# Editing a minibinder against a Nudix hydrolase domain-containing protein

The target was a Nudix hydrolase domain-containing protein from the Rhizobium/Agrobacterium group.

Target sequence: MPKKKNKTYLGQLAEAADKLFHGQAVDQYAAICYRRRPDSQAIEVLLITSRETGRWVIPKGWAMDKRLPHQVAEREAWEEAGVKGKAKKKPFGYYTYLKTLDTGGKVPSIVQVHLVEVVALQTEFKEKGQRSIAWFPPHEAATHVREPELKGLLGKVESLLGRQATGGTVDRKAS

Starting binder: MELREELEEKIEEARELLAEEDEYSPEERALFIAGAMVLFLARYDITDPEAIEVLREEIARPGPDSAEKIVAALERLLREA

Predicted structure:
């Protein structure tokens, strides 16, 4: 099947690679929404199902006019999962997902991830009923997602947050 | 964070992905590794022509050897770091 009329399949891939080399490849922002169980101190993270594939993913969406990246992550968490939370402005990390082209080929695309501390869960939100929503320990969440770098990001959540939440004395030792 | 240390981490992650057979096709594996490498090069402003050419070729025509070719490019960068 021929590629898009403006550009060949190879030309489209070359453009994507060039954008990534110049640091302009991020086109989506995502939220790792986390909470701490009050009685167990366990960290949990939120996953939702993709409407397209049914696979477990984290909330994500495109850049928005007049919104900073972490504000996009906050908004997508609200719209897709009913999470009202506070996103950290500093990116937590990045992961690659594979975007399927109209020609059936795939190209890597980069998602910027922000941690979102859950403040409240809403019962009414834009995509209510359209996706499954579930909470997992971070290491278990990592087994459910497909993207290798996202597995790694989820795995790092507990080590960064669990220590601070389980031990006030650890806060004293801040290096 | 040091370039060498982060590059070692990326190589280790890629090798772990190569060891897991049933979750990804060989082509998908290569593309995931390619994405990680492109991000790494962009973050550190690396413009090594050989690494860039390997990325372009393997992203354009992913095949069963693509992931190992990309890992080899990372390993070469590590030796030079």

Nothing was measured in a lab: every structure and outcome here is a computed prediction.

## L17M, Y24F and E28D

With L17M, Y24F and E28D built in, the binder was predicted to be about as tight a partner as before. Binder M17 lay against target P148, as leucine had. In a binder loop, F24 kept touching target R146 but lost the tyrosine's hydrogen bond to that residue's backbone and its contact with P148. On helix 2, the shorter D28 kept the salt bridge to target K106 but not to R146.

Binder E23 traded its backbone hydrogen bond to R146 for a salt bridge, and binder R56 met target F21, perhaps offsetting the losses. The starting design remained the running best.

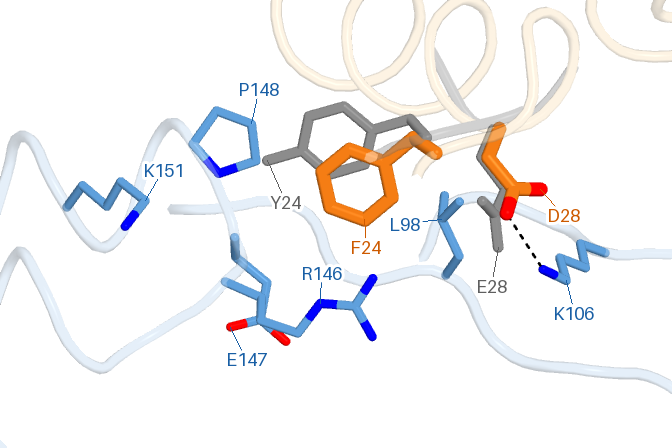
E28D and Y24F near target L98, K106, R146 and P148, with old side chains gray, new ones orange and target residues blue. Here and below, any dashes link polar atoms that lie close in one sampled model; the discussion ignores those that don't recur across predictions.

## E28W and F32L

With E28W and F32L, the binder was expected to bind far less tightly, and it could not be placed reliably on the target. Binder E28 had paired with target K106 and R146, while F32, a helical turn away, had rested against target T96, L98, E147 and P148. Losing either the acid or the broad ring could explain the result. Neither edit was kept.

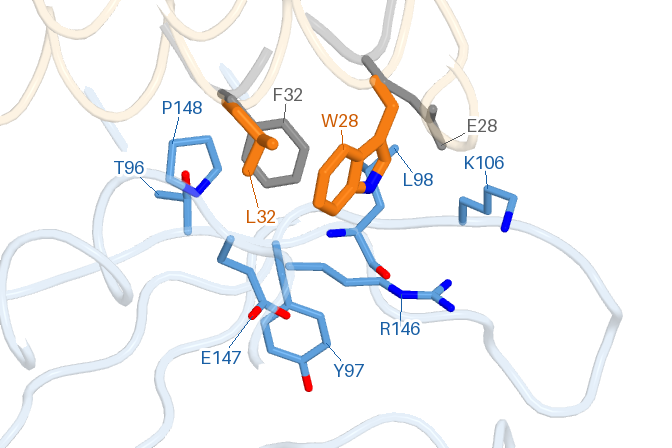
F32L and E28W among target T96, L98, K106, R146 and P148.

## L31W and I52M

The L31W/I52M variant was predicted to bind more weakly than the running best. Binder L31 had touched target L98 and K106; tryptophan kept L98 and reached F21 and P108. On helix 3, M52 only grazed target L20, whereas isoleucine had leaned on F21.

The binder shifted: its F32 left target T96 and L98 for Y97, and its Y24 lost target P148. The large indole may have made its contacts at its neighbours' expense, although I52M could also have contributed. Both edits were dropped.

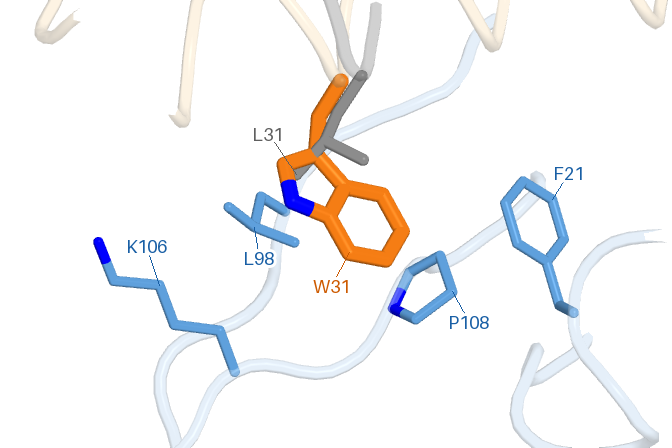
L31W beside target F21, L98, K106 and P108.

## E28W, F32E and G35V

The combination of E28W, F32E and G35V was notable for greatly impairing predicted binding. No dependable complex emerged, and it was discarded. Binder G35 had sat just within reach of target T96, P108 and I110, where a branched valine might not fit. F32E also put an acid in place of a ring beside target E147, so crowding and repulsion were both plausible.

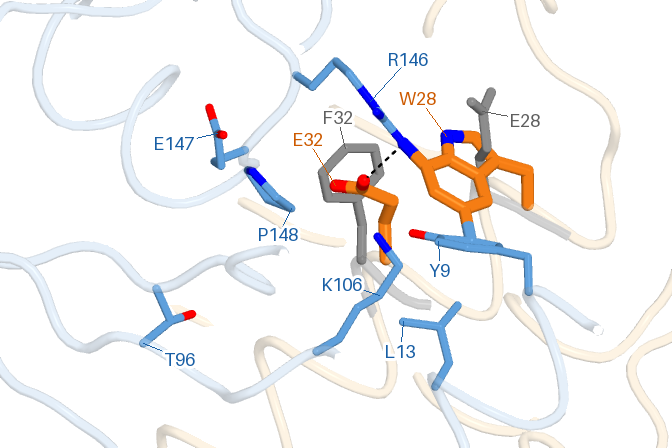
F32E and E28W with target T96, K106, R146, E147 and P148.

## L17W, E28N and A60Y

Modelled engagement of the target by the L17W/E28N/A60Y variant waned sharply, leaving the binder's position uncertain. E28N removed a negative charge facing target K106 and R146. The other edits put large rings where binder L17 had met target P148 and binder A60 had brushed target L10 and L13. Charge and bulk could not be separated as causes, and the running best stood.

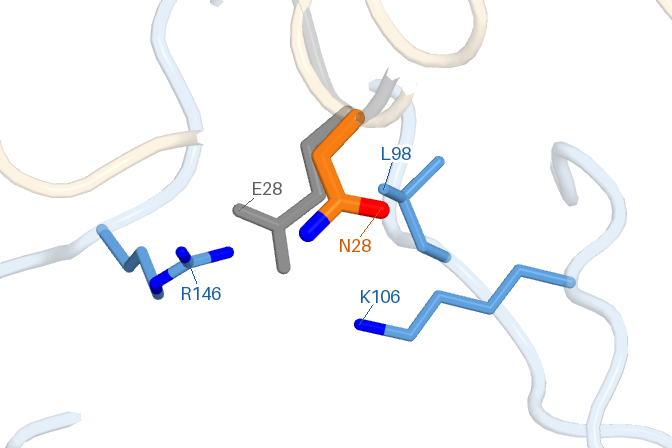
E28N, laid onto the earlier design's pose, near target L98, K106 and R146.

## E9D, Y24E and I52D

Engineering in E9D, Y24E and I52D gave a much looser predicted partner, with no trustworthy placement. Binder E9 had made no lasting target contact, so the other edits were likelier causes. Y24E removed the ring lying against target R146 and P148, and I52D set a short, charged group where isoleucine had met target F21. Burying a carboxylate against a nonpolar ring is generally costly. None was retained.

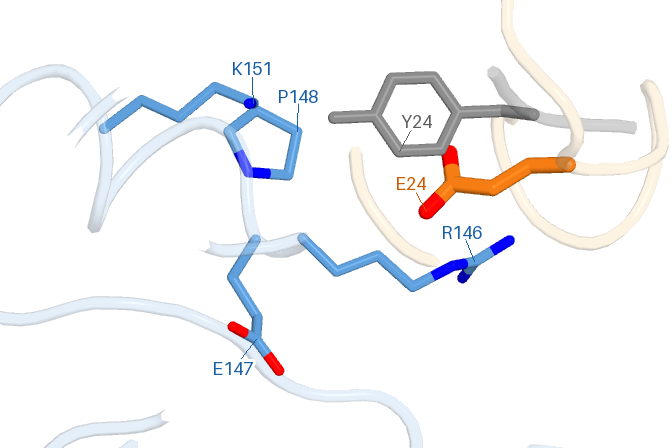
Y24E, superimposed on the earlier design's pose, near target R146, E147, P148 and K151.

## E28K, F32E and G35S

With E28K, F32E and G35S, the binder was expected to bind much less tightly. Its bound arrangement was unresolved, but the earlier contacts suggested electrostatic trouble: binder K28 would face positive target K106 and R146, and binder E32 would approach negative target E147. The ring at binder position 32 was also gone, and serine took more room than G35. The variant was set aside.

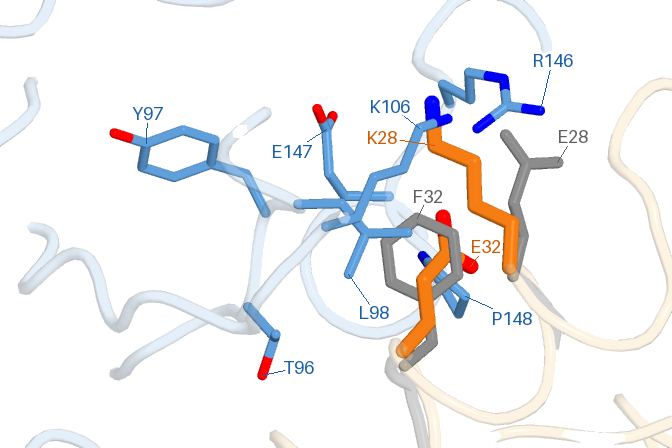
F32E and E28K, laid onto the earlier design's pose, with target L98, K106, R146 and E147.

## E28W, V38W and I59W

The E28W/V38W/I59W variant was predicted to bind far more weakly than the running best, and it yielded no credible complex. Binder V38 had nestled against target L20 and F21, and binder I59 against target P108. Those surfaces are nonpolar, but tryptophan may have been too large for them. E28W, shared with earlier losing variants, could equally have been responsible. The edits were not carried forward.

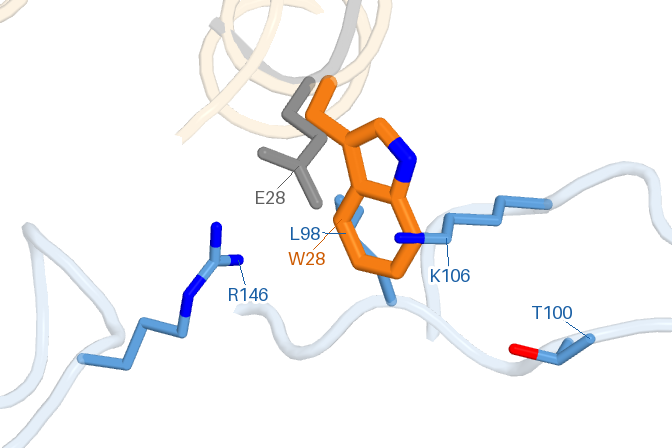
E28W, overlaid on the earlier design's pose, near target L98, T100, K106 and R146.

## L31R and F32L

L31R with F32L merited a look, because the pair severely impaired computed binding. The binder had no well-defined position, and the pair was dropped. Binder L31 and F32 had both covered target L98. Arginine brought a positive charge near target K106, while leucine offered less surface than phenylalanine, so either could have disrupted this nonpolar patch.

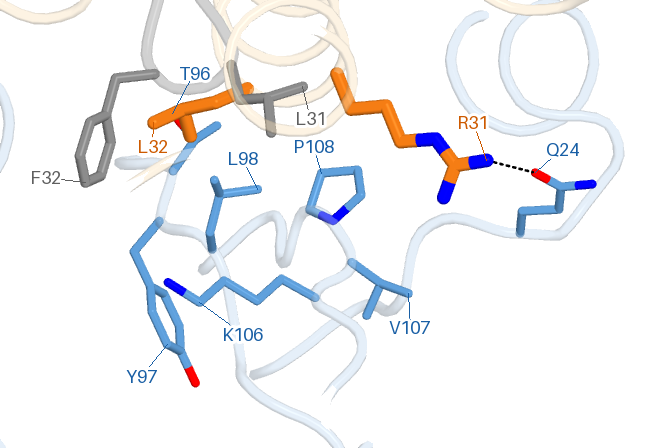
F32L and L31R among target T96, Y97, L98, K106 and P108.

## A36H and I52L

Predicted engagement by the A36H/I52L variant fell steeply, and no reliable structure resulted. Binder A36 had lightly touched target T96 and E149, possibly leaving too little room for histidine. I52L was the milder chemical change, although it altered side-chain branching beside target F21 and could not be excluded as a cause. Neither was kept.

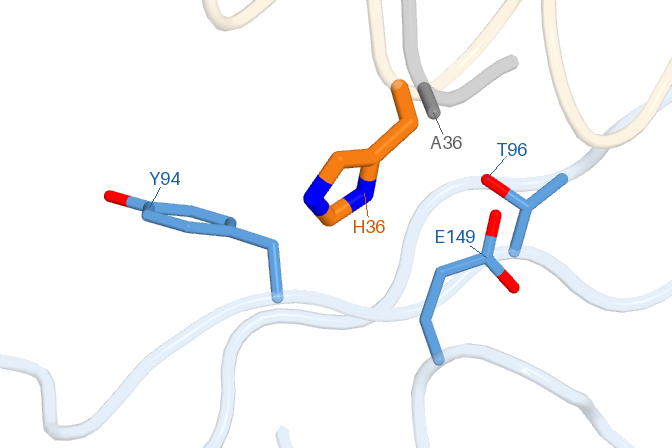
A36H beside target Y94, T96 and E149.

## E28D, G35D and L55Q

Once E28D, G35D and L55Q were introduced, the target was predicted to find the binder a far looser partner, with no settled placement. E28D had been tolerated in the first variant, and binder L55 had no persistent target contact. Suspicion therefore fell on G35D, which added bulk and charge near target T96, P108 and I110, though L55Q might have disturbed the binder's own fold. The starting design was still the running best.

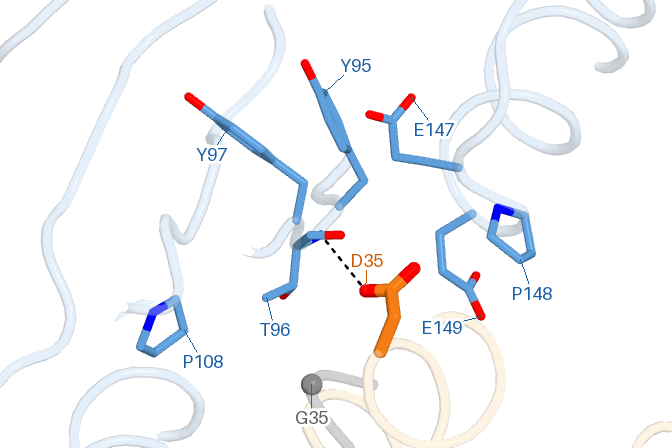
G35D with target Y95, T96, Y97 and P108.

## E13W, L17V and I52K

With E13W, L17V and I52K, the binder was expected to bind more tightly. On helix 1, E13 had made no steady contact, whereas W13 lay against target P148 and E149, and the smaller V17 still reached P148. Binder K52 stayed against target F21, plausibly because lysine has a long nonpolar stem before its charge.

The binder shifted, bringing its A36 against target E149 and drawing its Y24 off P148. Binder E28 settled against target K106 and lost its salt bridge to R146, while binder E23 formed one there in place of a backbone hydrogen bond. The added tryptophan surface was an attractive explanation, but no variant isolated it. All three edits entered the new running best.

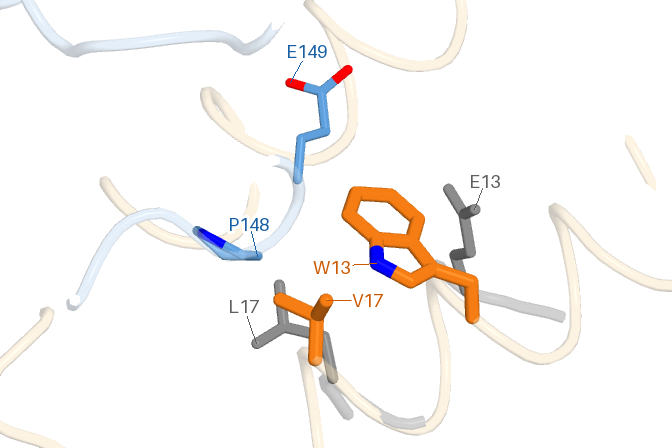
E13W and L17V beside target P148 and E149.

## F32Y and V38F

Compared with that running best, the F32Y/V38F variant was predicted to bind more tightly. Binder Y32 retained target T96, L98, E147 and P148 as neighbours, and binder F38 retained target L20 and F21. Elsewhere, binder E28 lost its salt bridge to target K106, and binder A36 and L55 parted from target E149 and F21, respectively.

These contacts alone did not explain the gain, though the larger side chains may have filled the same sites more completely. Both edits were carried forward.

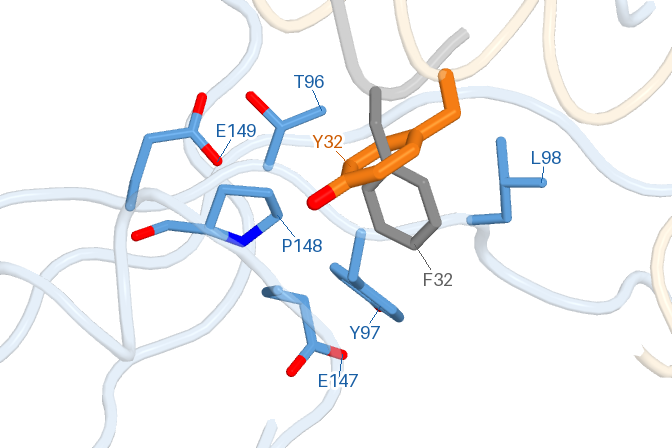
F32Y among target T96, L98, E147 and P148.

## L31E, Y44L and P64V

L31E, Y44L and P64V were of interest because together they greatly weakened modelled binding. The complex could not be predicted with confidence, and the edits were discarded. In the running best, binder L31 now rested on target L13, a hydrophobic pairing poorly suited to glutamate. Binder Y44 and P64 had no regular target contact, although changing them could have affected the fold.

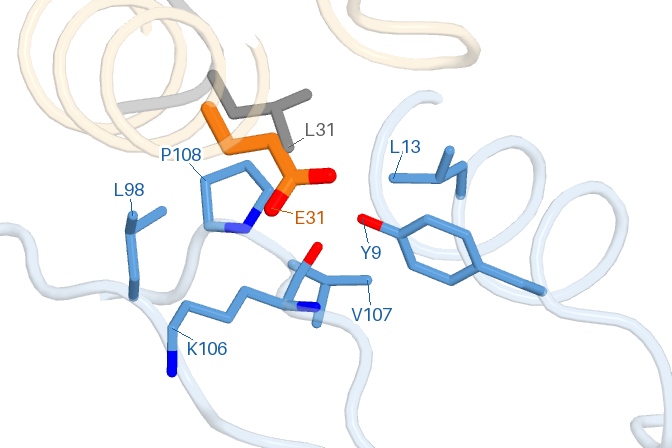
L31E, laid onto the earlier design's pose, near target Y9, L13, L98 and P108.

## L3R and L31E

Computed engagement by the L3R/L31E variant dropped sharply, again without a dependable placement. Binder L3, on helix 1, had not consistently touched the target. L31E had now fared badly with different companions, which strengthened the inference that a charge was unwelcome against target L13. The running best was unchanged.

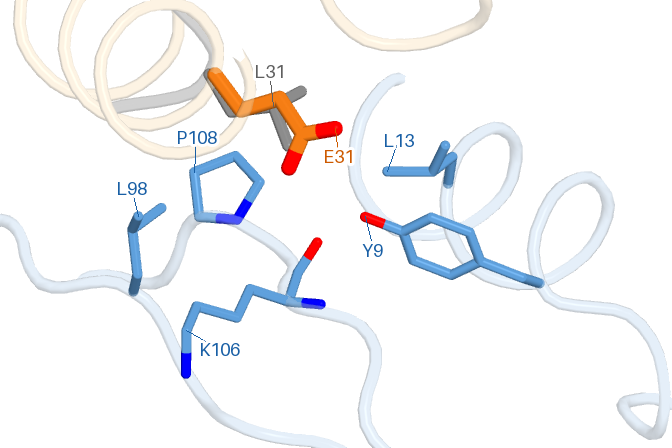
L31E, superimposed on the earlier design's pose, with target L13, L98, K106 and P108.

## The final design and what the target wants

The overall best carried E13W, L17V, F32Y, V38F and I52K. It was predicted to bind far better than the start, and its interface was modelled with confidence.

Final binder: MELREELEEKIEWAREVLAEEDEYSPEERALYIAGAMFLFLARYDITDPEAKEVLREEIARPGPDSAEKIVAALERLLREA

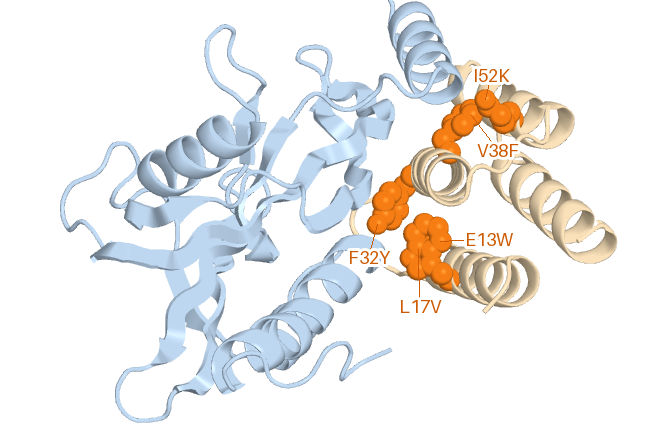
The whole final complex, with the target pale blue, the binder pale orange and side chains that differ from the start as orange spheres.

The predictions favored a largely nonpolar face on binder helix 2. It had an aromatic ring at 32 against target T96, L98, E147 and P148, and phenylalanine at 38 against target L20 and F21. Binder L31 met target L13, and the unedited L39 met target Y94, Y95 and I110. Between these anchors, the predictions favored keeping binder G35 and A36 small.

Around that core, the favored design placed W13 on target P148, the long K52 along target F21 with a hydrogen bond to its backbone, and I59 on target A17 and P108. Binder Y24 supplied a ring against target L98, K106 and R146. Complementary charges completed the interface, with binder E20, E23 and R56 pairing with target R146, R55 and D18, respectively. Every tolerated variant also kept an acid at binder position 28, although its salt bridges proved dispensable.

The predictions disfavored variants that removed the ring at binder position 24 or 32, put a charge or tryptophan at 31, enlarged 35 or 36, gave up the acid at 28, or placed aspartate at 52. Because the edits always came in groups, each of these single-position preferences remains an inference.